The target is P53 and DNA damage-regulated protein 1, from Neoptera.

Target sequence: MKEQQQLLGHLEQVEEKAGEILTDRQEIVALDKRRNDDRVGMRALQKAKCDNAWITIGPMLLKMPSKTAEELLVKDQRACDIEVNKLRSDLKIKVNELRDLELNPPVPGLMLTPMSHKEMLAMKQVLGDSS

Starting nanobody, numbered sequentially along the chain: QLQLVESGGGLVQAGGSLRLSCTASGSTNGMGWFRQGPGKEREFVAFISWSGRIIYYADSVKGRFTISRDNAKNTLYLQMNSLKSEDTAVYYCAAEDPADKGTLVWGKGTRVTVSS

In silico complex, binder last:
């Protein structure tokens, strides 16, 4: 009875950590797509060859000089890069924490299989890795 | 090879409305509309990013035209309201091909004529 409750509690911790890892990977994919949006938007603005542009940011449509619009897109690209780098660093820690949980079960005889490289690649495909 | 096909052009009275569509043969990054009037250079009309988060318009169409896209259908739209004779042009869809960054692919165009 107590061993079963300890095992269930341990499995819940493993599942929670794995869920956090998957969520962080989804966030990284979303930020990469946003960064690519910003890059393409900046190129489109440059090709428009207009002195001014109307840009939608959130719920607002703003008229601004084209140089200002480019600066906003560059700043957002940099913000995305910073956040991606932070998430990747945190993800490395969480992956190590998951491995530690899987290798140190609370009861004898419980063996958890760490996520394989093949499983990581399959999960990467599910998350919509582009190009 | 990414291909773009425009539709929805036609003859319309001044003050009227028209909706253009552009269907892509595959996934695209940013998409936009350009137009070329008689005896004029091709000019920018509107742009929308893949996510729809970044949208901008040429000053001449702001408040009258609305760009949108449906990524599930690989389709770009341009809703044109309060049309003027100056809007008479061949309208071109353009998109960045994800496989060849920095390269625009163009449609063949759809003609819009605004009469008085």
């Amino acid at each position: 009875m107590k061993e079963q409750q300890q095992l269930l509690g341990h499995l819940e911790q493993v599942e929670e950590k794995a869920g956090e890892i998957l969520t962080d990977r989804q966030e990284i994919v979303a930020l990469d797509k946003r960064r690519n949006d910003d890059r393409v938007g900046m190129r489109a603005l440059q090709k428009a060859k207009c002195d001014n542009a109307w840009i939608t940011i959130g719920p607002m449509l703003l008229k601004m000089p084209s140089k200002t619009a480019e600066e906003l897109l560059v700043k957002d690209q940099r913000a995305c890069d910073i956040e991606v780098n932070k998430l990747r660093s945190d993800l490395k820690i969480k992956v190590n924490e998951l491995r530690d949980l899987e290798l140190n079960p609370p009861v004898p005889g419980l063996m958890l299989t760490p996520m394989s490289h093949k499983e990581m690649l399959a999960m990467k495909q599910v998350l919509g890795d582009s190009s | 090879q990414l291909q773009l096909v425009e539709s929805g052009g036609g003859l319309v009275q001044a003050g009227g409305s028209l909706r253009l569509s552009c269907t892509a043969s595959g996934s695209t990054n940013g998409m936009g509309w350009f137009r070329q009037g008689p005896g004029k250079e091709r000019e920018f009309v509107a742009f929308i990013s893949w996510s729809g988060r970044i949208i901008y318009y040429a000053d001449s169409v702001k408040g009258r035209f609305t760009i949108s896209r449906d990524n599930a259908k690989n389709t770009l739209y341009l809703q044109m309201n309060s049309l003027k004779s100056e809007d008479t042009a061949v309208y071109y869809c353009a998109a960045e091909d994800p496989a060849d960054k920095g390269t625009l692919v163009w449609g063949k165009g759809t003609r819009v004529t605004v009469s008085s």

All structures and outcomes described here are computed predictions, unverified by measurement.

The binder's Y56 hydrogen-bonds to the backbone of target G41 and rests against A44 and L45, while its G102 backbone bonds to target K47. Does a candidate with Y56->W and G102->R gain or lose predicted affinity?

It loses a great deal, and the starting design remains the current lead. No reliable pose emerges, so crowding by the larger side chains is only a possibility.

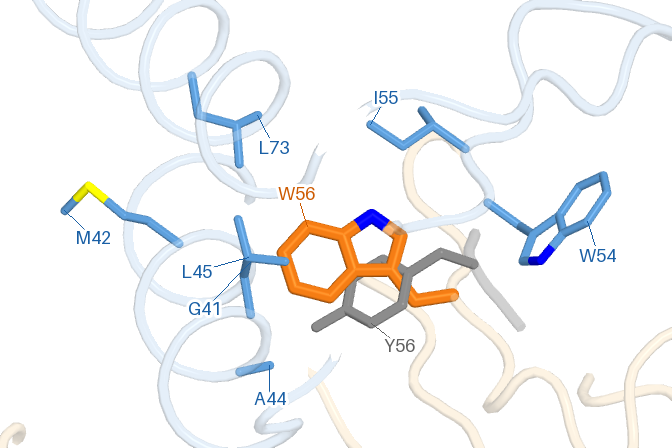
Y56->W near target G41, A44 and L45, with the old side chain gray, the new one orange and target residues blue. In every panel, a dashed line is a polar contact in that particular model; the text goes by what most predictions agree on, which may be fewer bonds.

Binder F47 lies against target V40, G41 and A44, and binder I55 grazes target W54 and L61. In modelled binding, is F47->Y with I55->T an improvement or a regression?

A large regression, with no dependable pose. The added hydroxyl may suit that nonpolar patch poorly, though both replacements could contribute.

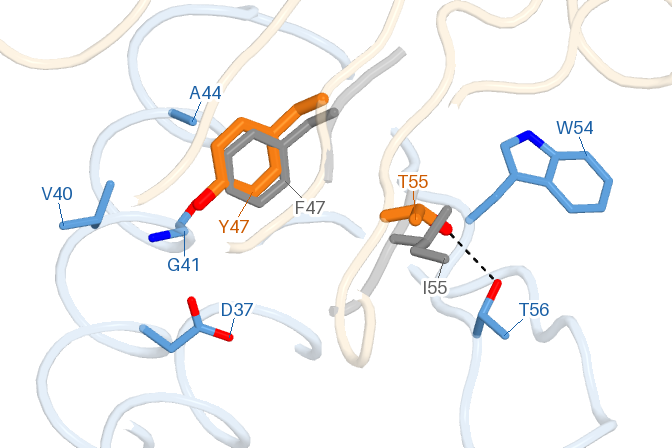
F47->Y and I55->T near target V40, G41, A44 and W54.

Binder S51 hydrogen-bonds to target D37 through backbone and side chain, while binder L104 has no steady partner. Is predicted binding improved by S51->T and L104->D?

It appears so, greatly, and both enter the current lead. T51 keeps the bonds and presses against target K33 and D37. D104 forms salt bridges with target R43 and K47, and the binder's G102 backbone now bonds to R43. Placing an acid beside basic residues plausibly helps, but the two effects are not separated.

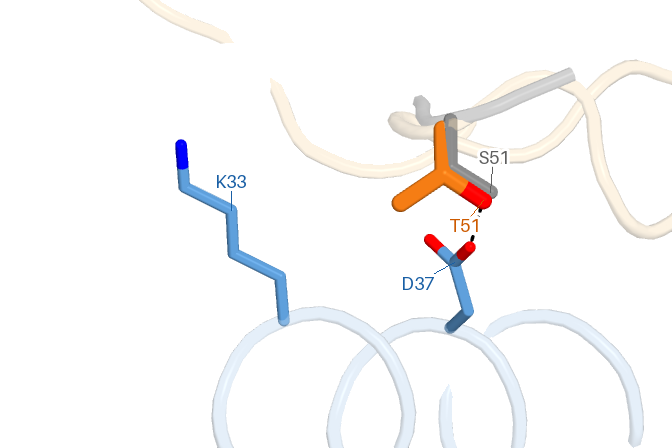
S51->T beside target K33 and D37.

Does predicted affinity rise or fall with S49->N, where the serine hydrogen-bonds to target D37, and D104->Q, where the aspartate pairs with target R43 and K47?

It falls sharply, and the binder cannot be placed with confidence. Glutamine lacks the charge for salt bridges, and asparagine may fit poorly in serine's space.

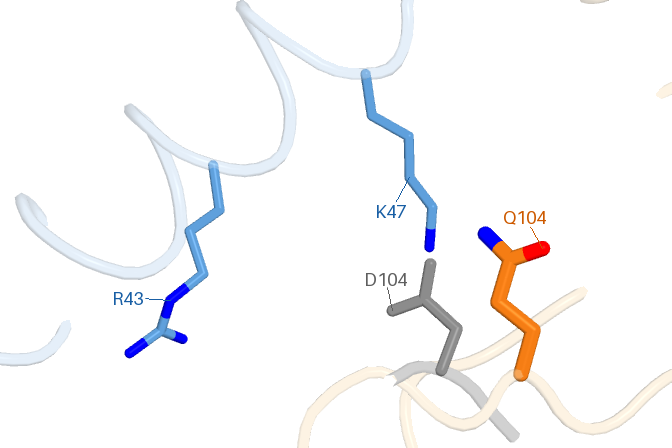
D104->Q beside target R43 and K47.

Binder F47 covers target V40, G41 and A44, while binder R53 pairs with target D38 and D76 and bonds to the R34 backbone. Are F47->P and R53->N a step forward or back for modelled binding?

A long step back. The pose is uncertain, but losing an aromatic surface and a positive charge together is a likely cause.

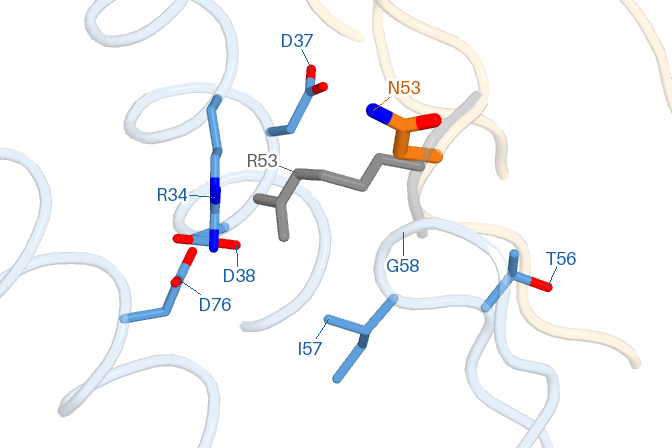
R53->N among target R34, D38 and D76.

Binder I54 nestles against target D37, G41 and L73, and binder E96 forms salt bridges with target R39 and R43. Is the binder improved by I54->T and E96->D?

It appears not; predicted binding is far worse, with no trustworthy pose. Threonine offers less nonpolar surface, and aspartate, though still negative, may be too short to reach the arginines.

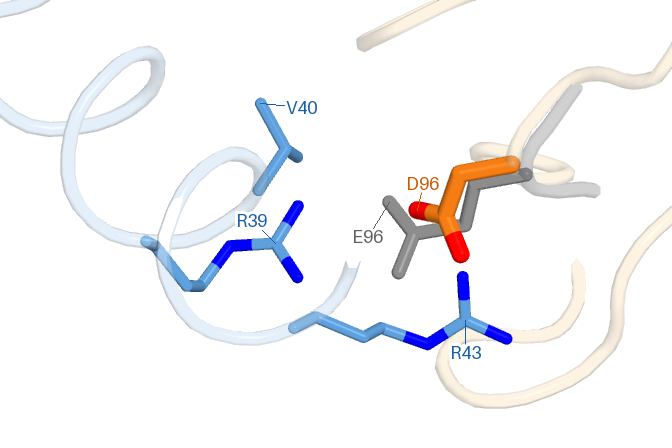
E96->D, laid onto the earlier pose, near target R39 and R43.

Binder G30 skims target V40, and binder T51 contacts target K33 and D37. Do G30->L and T51->H add or cost predicted affinity?

They cost a great deal. No clear arrangement emerges, though added bulk so near the target helix could be responsible.

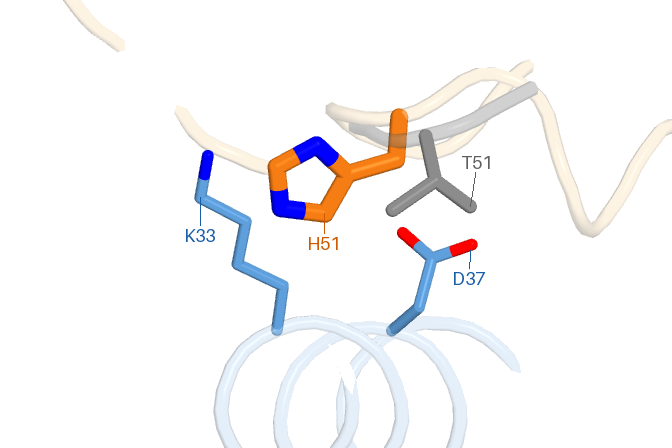
T51->H beside target K33 and D37.

Another candidate combines G30->N, at the glycine skimming target V40, with I55->T, at a residue lightly touching target W54, I55 and T56. Is it an improvement or a regression in computed binding?

A severe regression, without a reliable pose. Such faint original contacts do not explain it.

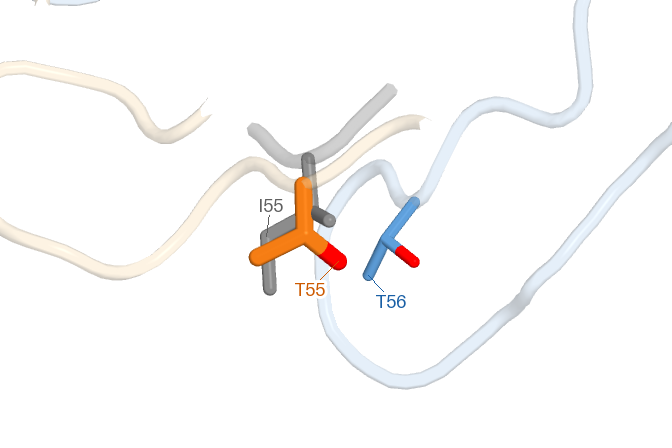
I55->T, laid onto the earlier pose, beside target T56.

Binder R53 pairs with target D38 and D76, as binder D104 does with target R43 and K47. Do R53->S and D104->G make a better binder?

Apparently not; modelled binding worsens greatly and the pose is unresolved. Removing both sets of complementary charges is the probable reason.

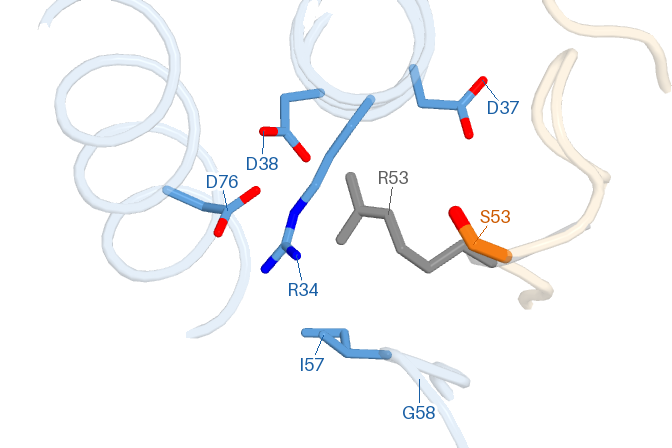
R53->S, laid onto the earlier pose, near target R34, D38 and D76.

Binder G30 and G52 only brush target V40 and D37, respectively. Does predicted affinity grow or shrink with G30->I and G52->Y?

It shrinks drastically. I30 finds no lasting partner, Y52 merely brushes D37, and binder R53 loses its bond to the target R34 backbone. Every candidate replacing G30 has fared badly, so the loop may need glycine's backbone freedom, although each carries another replacement too.

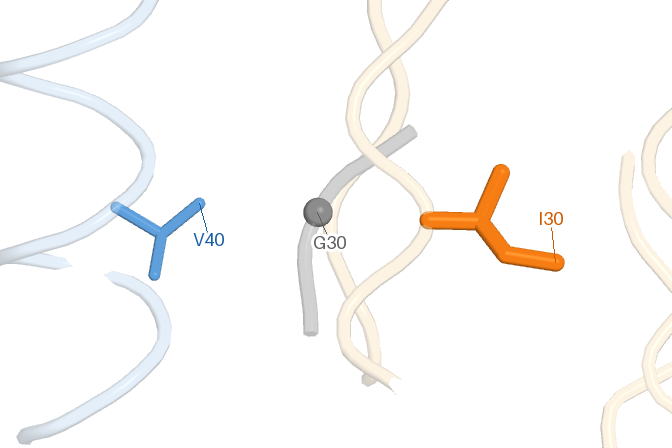
G30->I near target V40.

Binder R53 engages target R34, D38 and D76, while binder I55 grazes the target strand from W54 to T56. Does modelled binding advance or regress with R53->E and I55->Y?

It regresses. Both new residues make only glancing contact with that strand, and binder I54 no longer rests on target D37. The target's aspartates probably repel the glutamate.

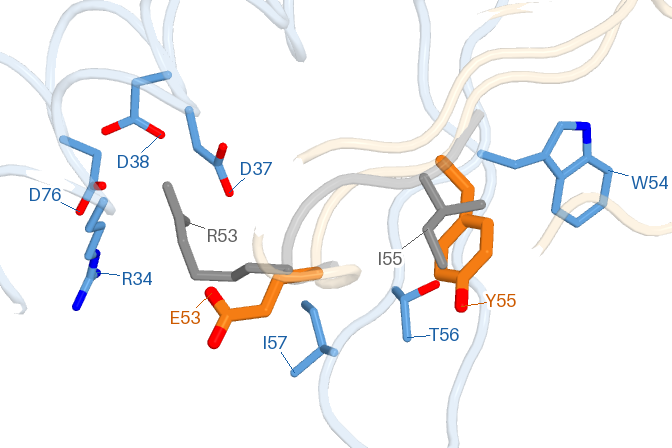
R53->E and I55->Y near target D38, W54, T56 and D76.

Binder S49 bonds to target D37, and binder Y56 bonds to target G41 while lying against the target's A44, L45 and I55. Is the binder improved by S49->H and Y56->M?

It appears not; predicted binding worsens. H49 touches D37 without the hydrogen bond, and M56 retains only target L45 and I55. The binder's I55 backbone gains a bond to target T56, but its N29 and its T51 backbone lose theirs to target N36 and D37. A looser fit along the helix seems likely.

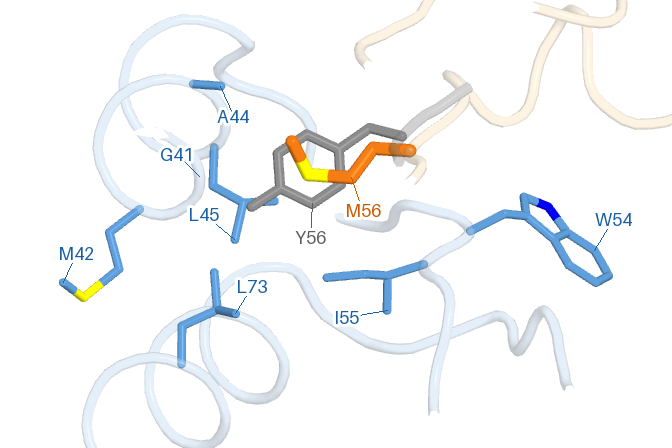
Y56->M near target G41, A44, L45 and I55.

Binder T51 leans on target K33 and bonds to D37, while binder I55 just reaches the target strand. Is predicted affinity gained or lost with T51->S and I55->T?

Neither; it is about conserved, and the current lead stays. S51 keeps the hydrogen bonds but gives up the packing, while T55 bonds to target T56. These changes may be small or may cancel. The result also hints that I55->T was not the main problem in its earlier pairings.

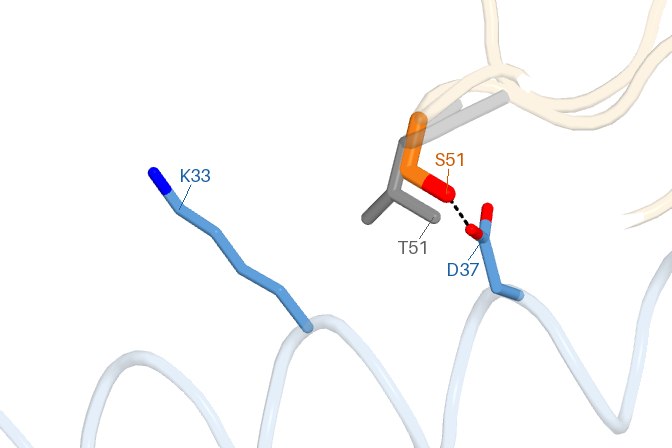
T51->S beside target K33 and D37.

Binder K101 sits against target R39 despite their like charges, and binder D104 pairs with target R43 and K47. For expected binding, are K101->W and D104->Q an improvement or a regression?

A regression. W101 rests on R43, Q104 hardly reaches K47, and binder E96 loses its bridge to R39. The binder's G102 backbone bond shifts from R43 to K47. The lost salt bridges probably outweigh any relief from repulsion.

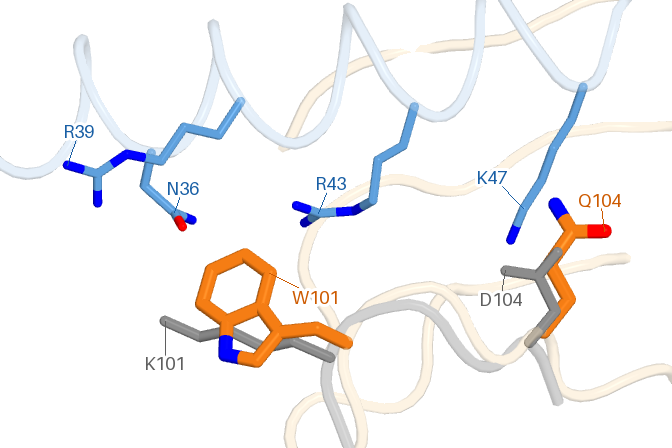
K101->W and D104->Q near target R39, R43 and K47.

Binder I55 makes only light contact with the target strand, and binder Y56 bonds to target G41 amid nonpolar neighbours. Is predicted binding improved by I55->R and Y56->F?

It appears so, and both join the current lead. R55 lies against target T56 and hydrogen-bonds to it, including backbone to backbone. F56 keeps the packing on target G41, A44, L45 and I55, and binder R53 adds a salt bridge to target D37. Closer strand pairing may help, and the tyrosine hydroxyl seems dispensable, but neither replacement is tested alone.

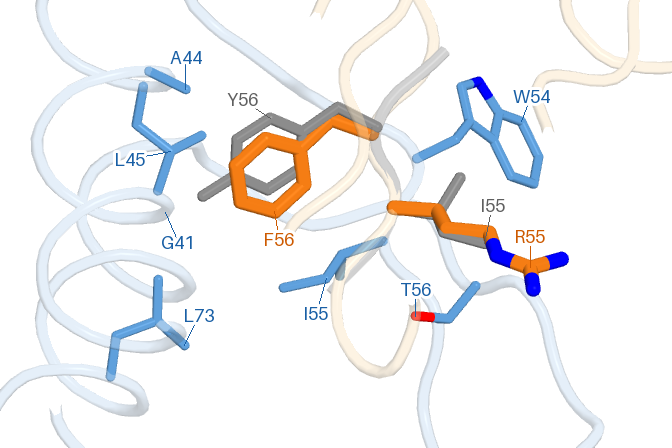
Y56->F and I55->R near target G41, A44, L45 and T56.

Binder S49 and T51 both touch and hydrogen-bond to target D37. Does a candidate with S49->K and T51->H gain or lose predicted affinity?

It loses heavily. K49 forms a salt bridge with target D38, but H51 has no stable contact. Binder N29 trades target N36 for K33 and D37, and binder R53 loses its bond to the target R34 backbone. Larger residues apparently disrupt the close network around D37.

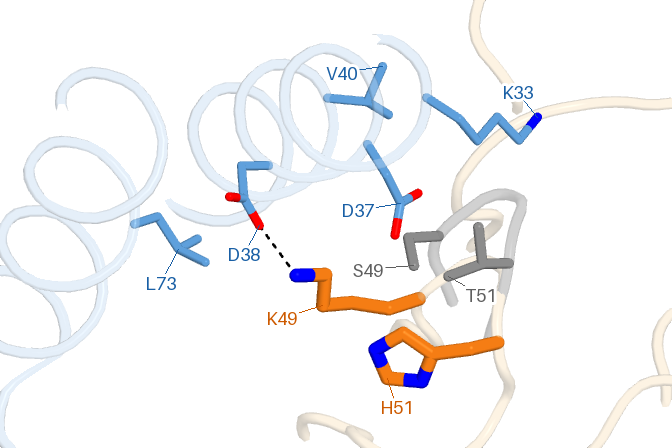
S49->K and T51->H near target K33, D37 and D38.

Binder R53 pairs with target D37, D38 and D76, and binder E96 with target R39 and R43. Is modelled binding better or worse with R53->W and E96->W?

Far worse. W53 contacts target R34, I57 and G58, with a backbone bond to G58, while W96 meets target A44 and K47. This new packing seemingly cannot make up for the salt bridges.

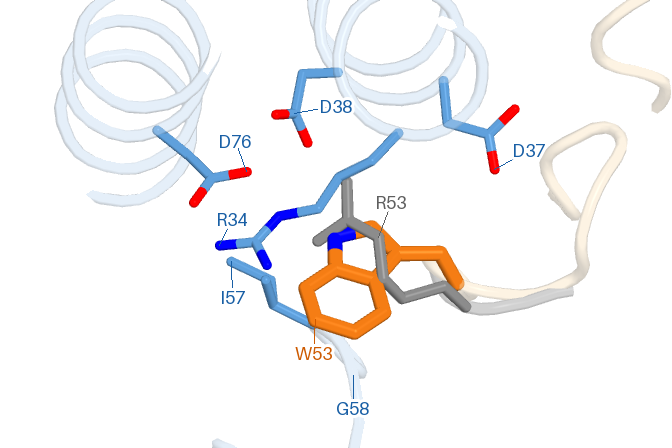
R53->W near target R34, D38, I57 and G58.

Is the binder improved by R53->E and D104->Y, where the arginine pairs with target D37, D38 and D76 and the aspartate with target R43 and K47?

It appears not; predicted binding weakens. E53 keeps only a backbone bond to target T56, and Y104 simply rests on K47. Binder I54 leaves target L73, and binder G102 loses its bond to R43. Poorer charge matching is again the likely cause.

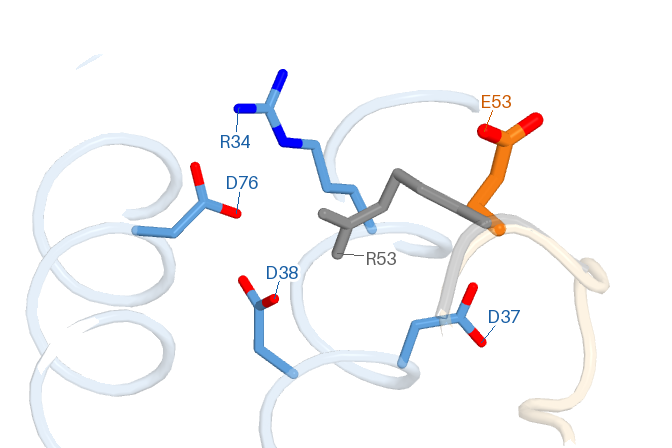
R53->E among target R34, D37, D38 and D76.

The best design overall carries S51->T, I55->R, Y56->F and L104->D. It is predicted to bind far better than the starting nanobody, with moderate confidence in the modelled interface.

Its sequence: QLQLVESGGGLVQAGGSLRLSCTASGSTNGMGWFRQGPGKEREFVAFISWTGRIRFYADSVKGRFTISRDNAKNTLYLQMNSLKSEDTAVYYCAAEDPADKGTDVWGKGTRVTVSS

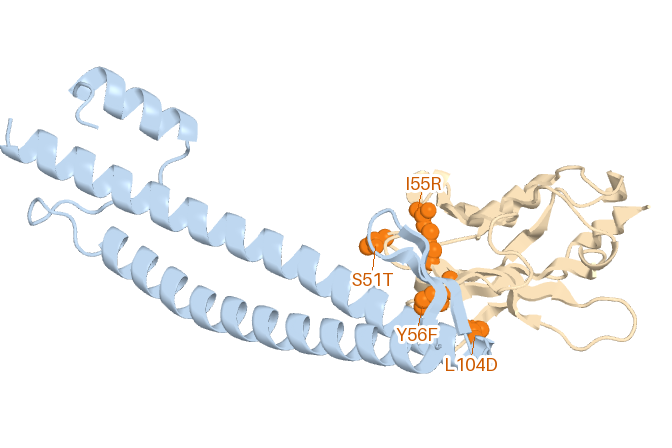
The whole final complex, with the target pale blue, the binder pale orange and side chains that differ from the start as orange spheres.

The predictions favor a binder that matches the charges on the target's helices: arginine at 53 for target D37, D38 and D76, glutamate at 96 for target R39 and R43, and aspartate at 104 for target R43 and K47. Around target D37, they favor small hydroxyl side chains, with serine at binder position 49 and threonine or serine at 51.

They also favor phenylalanines at binder positions 47 and 56 over the nonpolar patch of target V40, G41, A44 and L45, with binder I54 against target L73. The backbones of binder R55 and Y57 pair with the target strand at T56 and W54.

Because replacements come in pairs, these preferences are inferences. They argue against removing or reversing the matched charges, adding bulk at binder positions 49 and 51, and replacing the binder's F47 or G30.